The target is the aegerolysin Aa-Pri1.

Target sequence: MAYKQWIGIKNRSRLRRGDIRIKDAKLVSGKFYRGSKDNEITPSEINKIVIAPQSEASVHSCGRSDEARGTEGQYTLYEWNGTHETKICQVYWSAPWGAYSNVLSIRDWDPNTSDYSVIKDDVQQDSTIGNVEVVIAKLA

Starting nanobody, numbered sequentially along the chain: EVQLVESGGGLVQAGGSLRLSCVASGITDSLDAMAWYRQPPGNERDWVATIGERGTAYADSVKGRFTVSRDNAKNTLYLQMNSLEPEDTATYYCWDPDRRIWGQGTLVTVSS

All structures and outcomes here were computed, and none was tested by experiment.

The first design carried R54Y/D98N. In the binder's CDR2, R54 had rested against target D121 and formed hydrogen bonds involving the backbone with D121, D122 and N131. In CDR3, D98 had made salt bridges with target R12 and R14. The modelled interaction became far weaker, with no reliable placement on the target. Each edit removed a charge that complemented the nearby surface, so either could have been responsible.

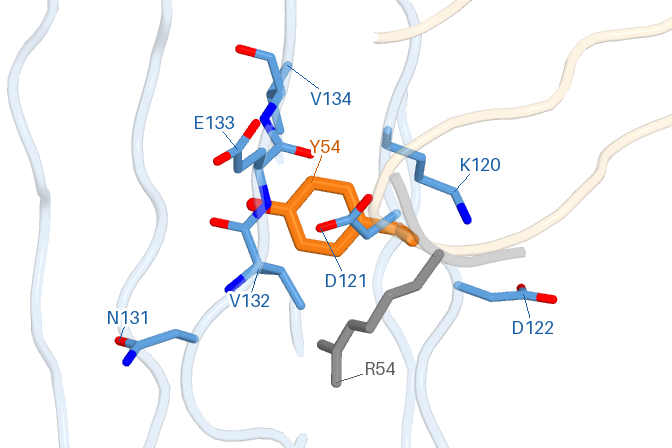
R54Y laid onto the earlier pose near target D121, D122 and N131, with the old side chain gray, the new one orange and target residues blue. Each close-up shows one of several predicted models, with close polar atoms joined by dashes; only those that persist from model to model count as bonds in the text.

G52E changed a CDR2 glycine that had only grazed target I119 and D121. It scored far below the starting design, and its binding position was uncertain. Glutamate probably brought both unwanted bulk and a negative charge close to D121.

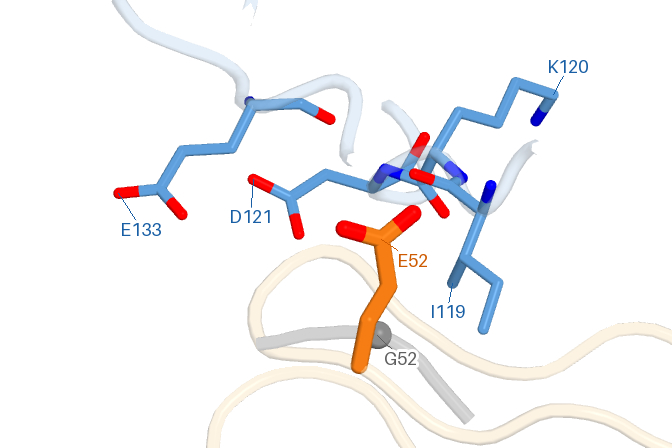
G52E overlaid on the earlier pose beside target I119, D121 and E133.

A33V/R54P enlarged a CDR1 alanine that lay against target I119 and V135, and replaced the arginine beside D121 and D122. The pair was predicted to impair binding severely, leaving no dependable pose. Proline lacks a backbone NH and may have disrupted the pairing with D122, though crowding by valine could also have contributed.

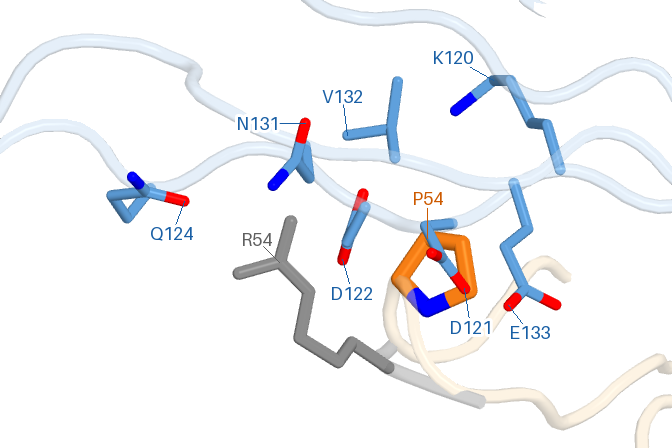
R54P superimposed on the earlier pose near target D121, D122 and N131.

D98Q/R100W altered CDR3. Binder D98 had paired with target R12 and R14, while R100 had hydrogen-bonded to target Q54 and the R14 backbone and sat against the similarly charged R16. The modelled interaction weakened. Q98 merely touched R14, and W100 lay along target R16, K138, L139 and A140, bonding to the K138 backbone. The added packing apparently did not make up for the lost salt bridges and hydrogen bonds, including one from binder W102 to the target L139 backbone.

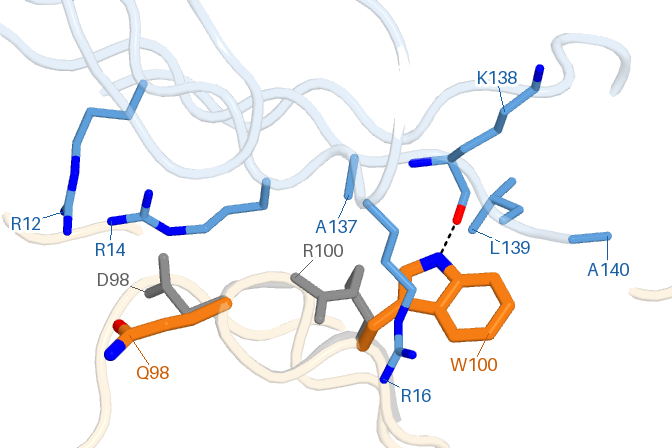
D98Q/R100W among target R12, R14, R16, K138 and L139.

In D32Y/T50L, the CDR1 aspartate had formed a salt bridge with target R12 while lying near E133, and the CDR2 threonine had rested on target I119. This design scored far below the start and could not be placed reliably. Losing the R12 pairing or crowding I119 would each be a plausible cause.

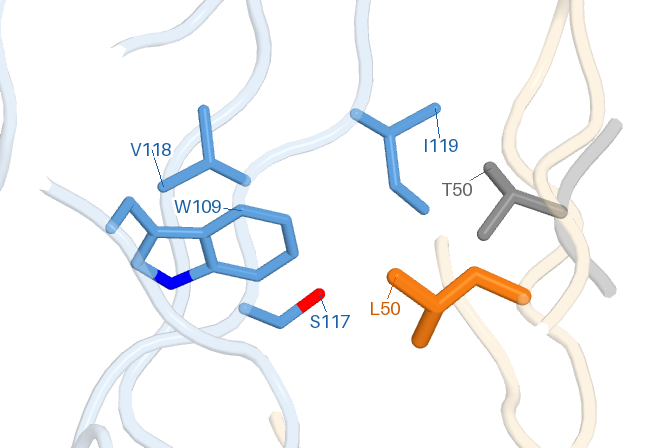
T50L beside target W109, S117, V118 and I119.

R100Y changed only the CDR3 arginine that contacted target R14, R16 and Q54. It was predicted to impair binding. Tyrosine leaned on R16 and bonded to the target K138 backbone, but the bonds to R14 and Q54 disappeared. As with tryptophan, binder W95 lost contact with K138 and W102 lost its hydrogen bond to L139, suggesting that a large ring here disturbed its neighbours.

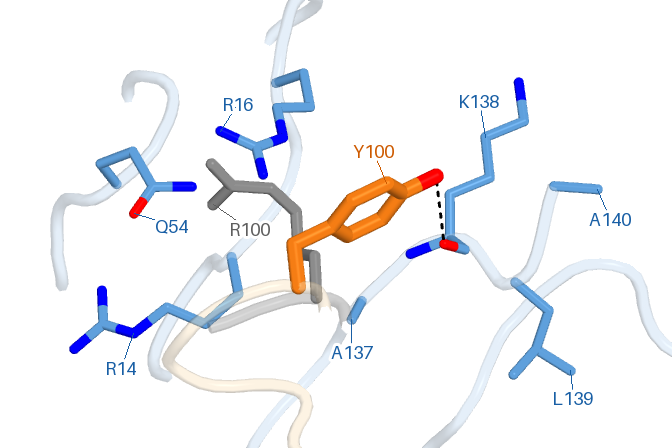
R100Y near target R14, R16, Q54 and K138.

P97M replaced a CDR3 proline that sat on target I119 and V135. The modelled interaction grew stronger, and this became the best design so far. Methionine kept those contacts and extended to target S117, V118 and A137, although binder A33 drew away from I119. A long, flexible, nonpolar side chain probably covered this largely hydrophobic strand surface better than the compact proline ring.

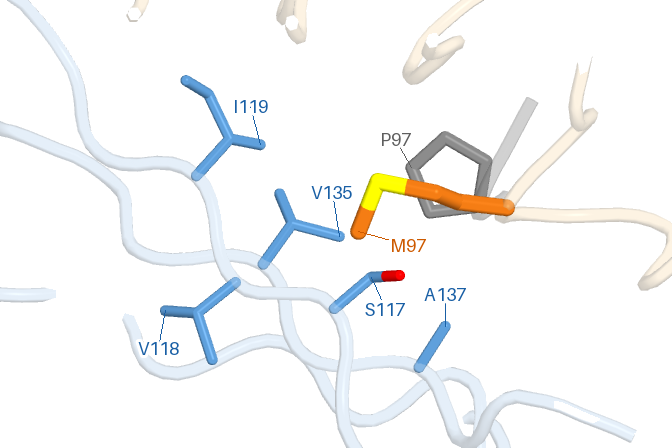
P97M against target S117, V118, I119, V135 and A137.

On that background, R54H/M97L replaced the new methionine along with the CDR2 arginine, which now formed a salt bridge with target D121 and still paired with the D122 backbone. The result scored far below the best design so far, without a trustworthy pose. Histidine is shorter than arginine and mostly uncharged, while leucine is branched and reaches less far than methionine. Their effects could not be separated.

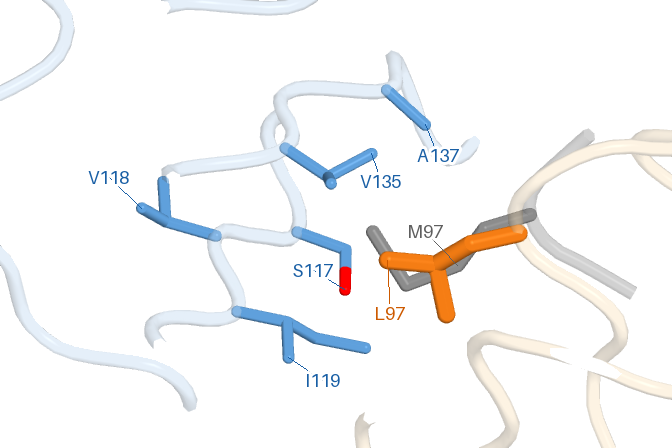
M97L beside target S117, I119, V135 and A137.

R54A trimmed away the side chain that lay against target D121. Predicted binding was severely impaired, and no convincing placement emerged. Alanine can still make backbone hydrogen bonds, so the arginine side chain itself seemed to matter, probably through both charge and packing.

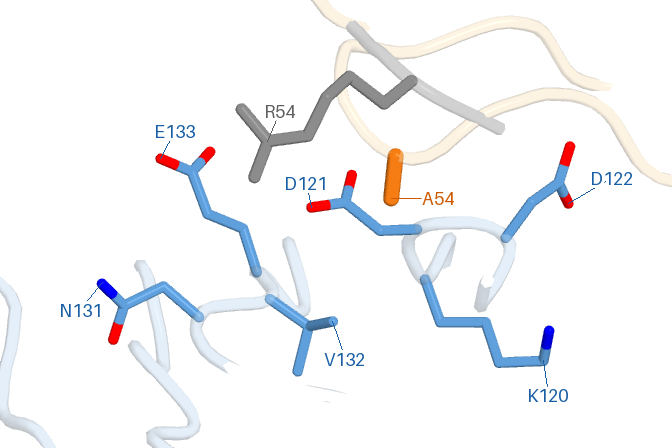
R54A laid onto the earlier pose near target D121, D122 and E133.

G55Y/R100L changed a CDR2 glycine that skimmed the target from I119 to D122, and the CDR3 arginine beside target R14 and R16. The modelled interaction was much weaker. Y55 settled against target I119 and K120, while L100 touched R14 and R16 and made a backbone hydrogen bond with R16. These contacts did not explain the decline.

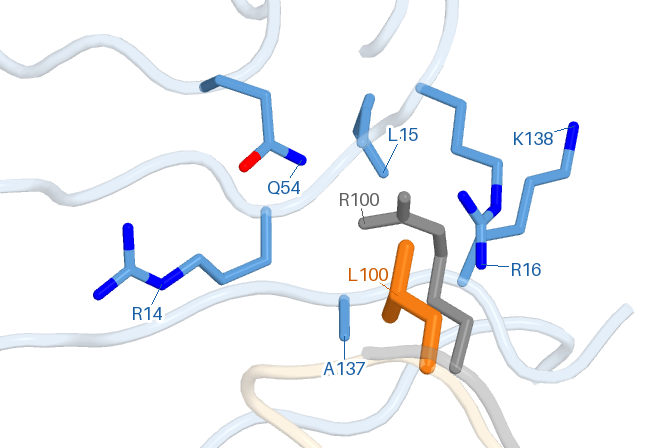
R100L near target R14, L15, R16 and Q54.

G55Y was then tried alone, at the same lightly touching glycine. It too scored far below the best design so far, so this edit was enough for a large loss and leucine's effect at 100 remained unknown. Tyrosine made contact with target I119, K120 and D121, yet that brought no benefit. Glycine may have allowed a CDR2 turn that a larger residue would strain.

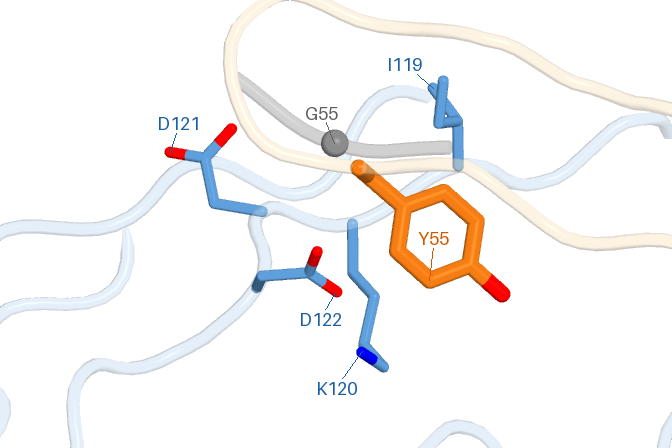
G55Y alongside target I119, K120, D121 and D122.

W95L replaced the CDR3 tryptophan that hydrogen-bonded to target S117 and rested on L139. It was predicted to impair binding greatly, and the binder's position became uncertain. Leucine is also hydrophobic, but it lacks the broad ring and its hydrogen-bond donor, so hydrophobicity alone was evidently insufficient.

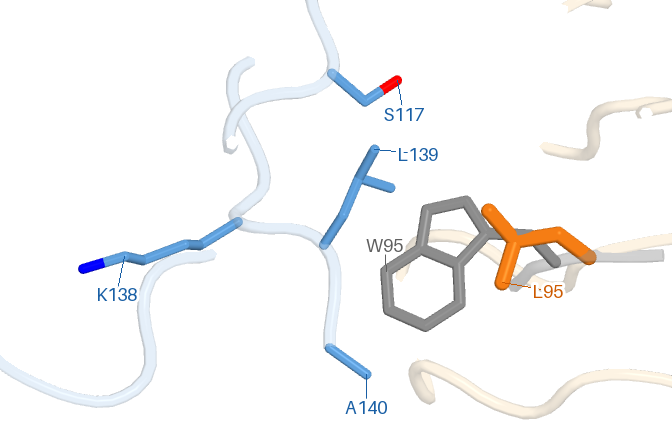
W95L near target S117, K138 and L139.

R54E reversed the charge of the CDR2 residue paired with target D121. The modelled interaction became far weaker, again with no reliable pose. Repulsion from the acidic patch was likely, although the alanine result suggested that losing arginine was already sufficient.

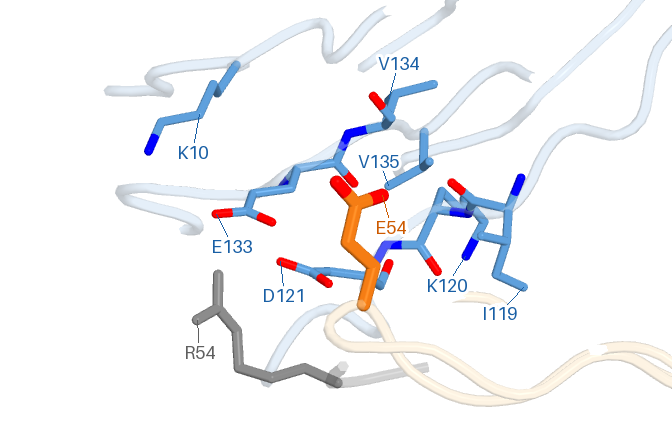
R54E overlaid on the earlier pose near target K120, D121 and E133.

E53R reversed the neighbouring CDR2 charge, a glutamate lying close to target E133. This design scored above the best design so far and took its place, carrying M97 with it. R53 lay against E133 and formed salt bridges with both D121 and E133. The gain probably came from relieving repulsion, adding attraction, or both.

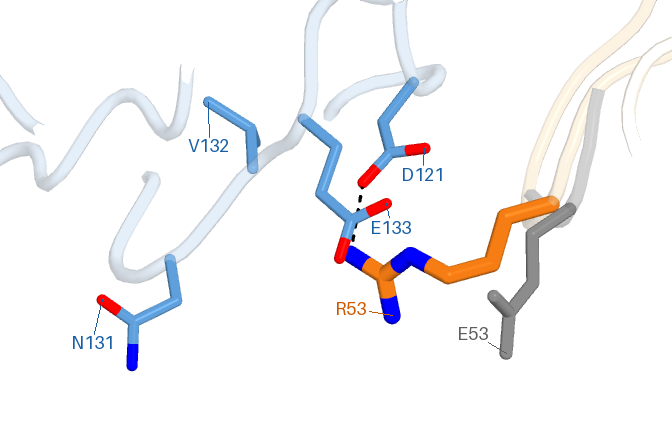
E53R beside target D121, N131 and E133.

A57I/R100D enlarged a CDR2 alanine that just brushed target I119, and replaced the CDR3 arginine that bonded to target R14 and Q54 but faced R16. The pair was predicted to improve binding, and both edits were carried forward. I57 nestled against target W109 and I119, and D100 formed a salt bridge with R16. Binder W95 traded its hydrogen bond to target S117 for packing on S117 and A137. Added hydrophobic contact and better charge matching were both plausible gains, but neither edit was tested alone.

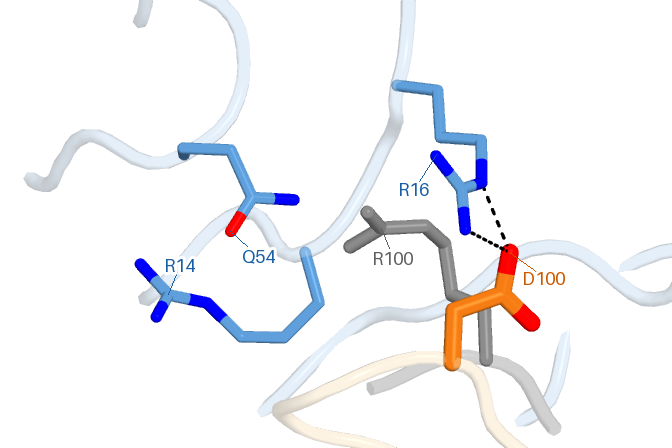
R100D near target R14, R16 and Q54.

R53N replaced the CDR2 arginine that bridged target D121 and E133. The modelled interaction was essentially unchanged, and R53 was retained. Asparagine hardly reached either acid, while binder R54 gained a backbone hydrogen bond with D121. The salt bridges therefore looked dispensable, suggesting that E53R had helped mainly by removing a negative charge.

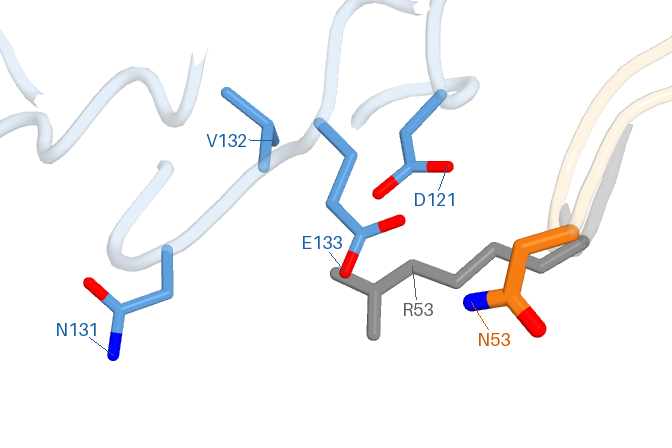
R53N beside target D121, N131 and E133.

I51V shortened a CDR2 isoleucine that had only slight contact with target I119. It scored far below the best design so far. Valine made the same marginal contact, so the interface offered no explanation. Isoleucine may have supported the loop from within the nanobody.

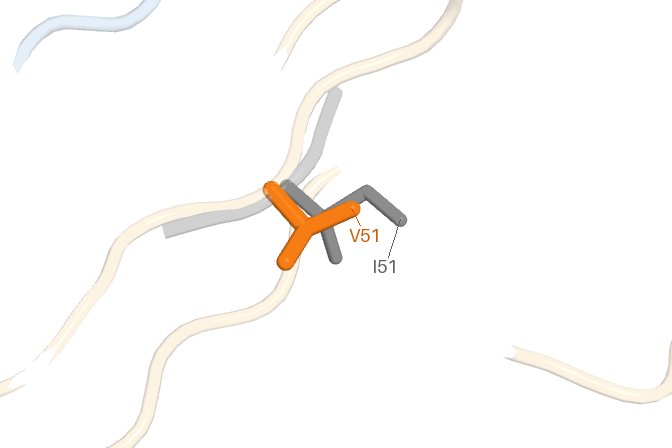
I51V, with no target residue close enough to be drawn.

The best design overall carried E53R/A57I/P97M/R100D. It scored far above the start, and its interface was predicted with confidence.

Final sequence: EVQLVESGGGLVQAGGSLRLSCVASGITDSLDAMAWYRQPPGNERDWVATIGRRGTIYADSVKGRFTVSRDNAKNTLYLQMNSLEPEDTATYYCWDMDRDIWGQGTLVTVSS

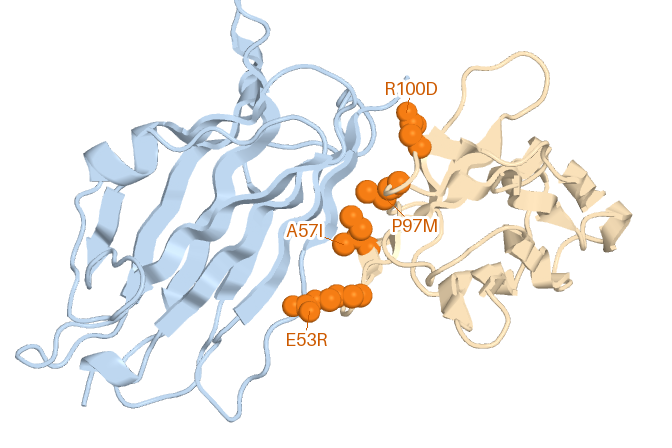
The whole final complex, with the target pale blue, the binder pale orange and side chains that differ from the start as orange spheres.

For this target, the predictions favor a nonpolar centre flanked by matched charges. In the centre, they favor the broad ring of binder W95 against target S117, A137, K138 and L139, and a long, flexible M97 near S117 and A137. Binder T50 and I57 cover target I119, with I57 also reaching W109, while framework Y37 and W102 rest on target L139 and W47 on P111. At the acidic patch around target D121 and E133, the predictions favor arginine at binder position 54, and either arginine or neutral asparagine at 53. Across from target R12, R14 and R16, they favor aspartates at binder positions 32, 98 and 100, although these were only ever removed or introduced alongside another edit. They weigh against acidic residues at 52 to 54, large rings at 55 or 100, and trimming I51, R54 or W95.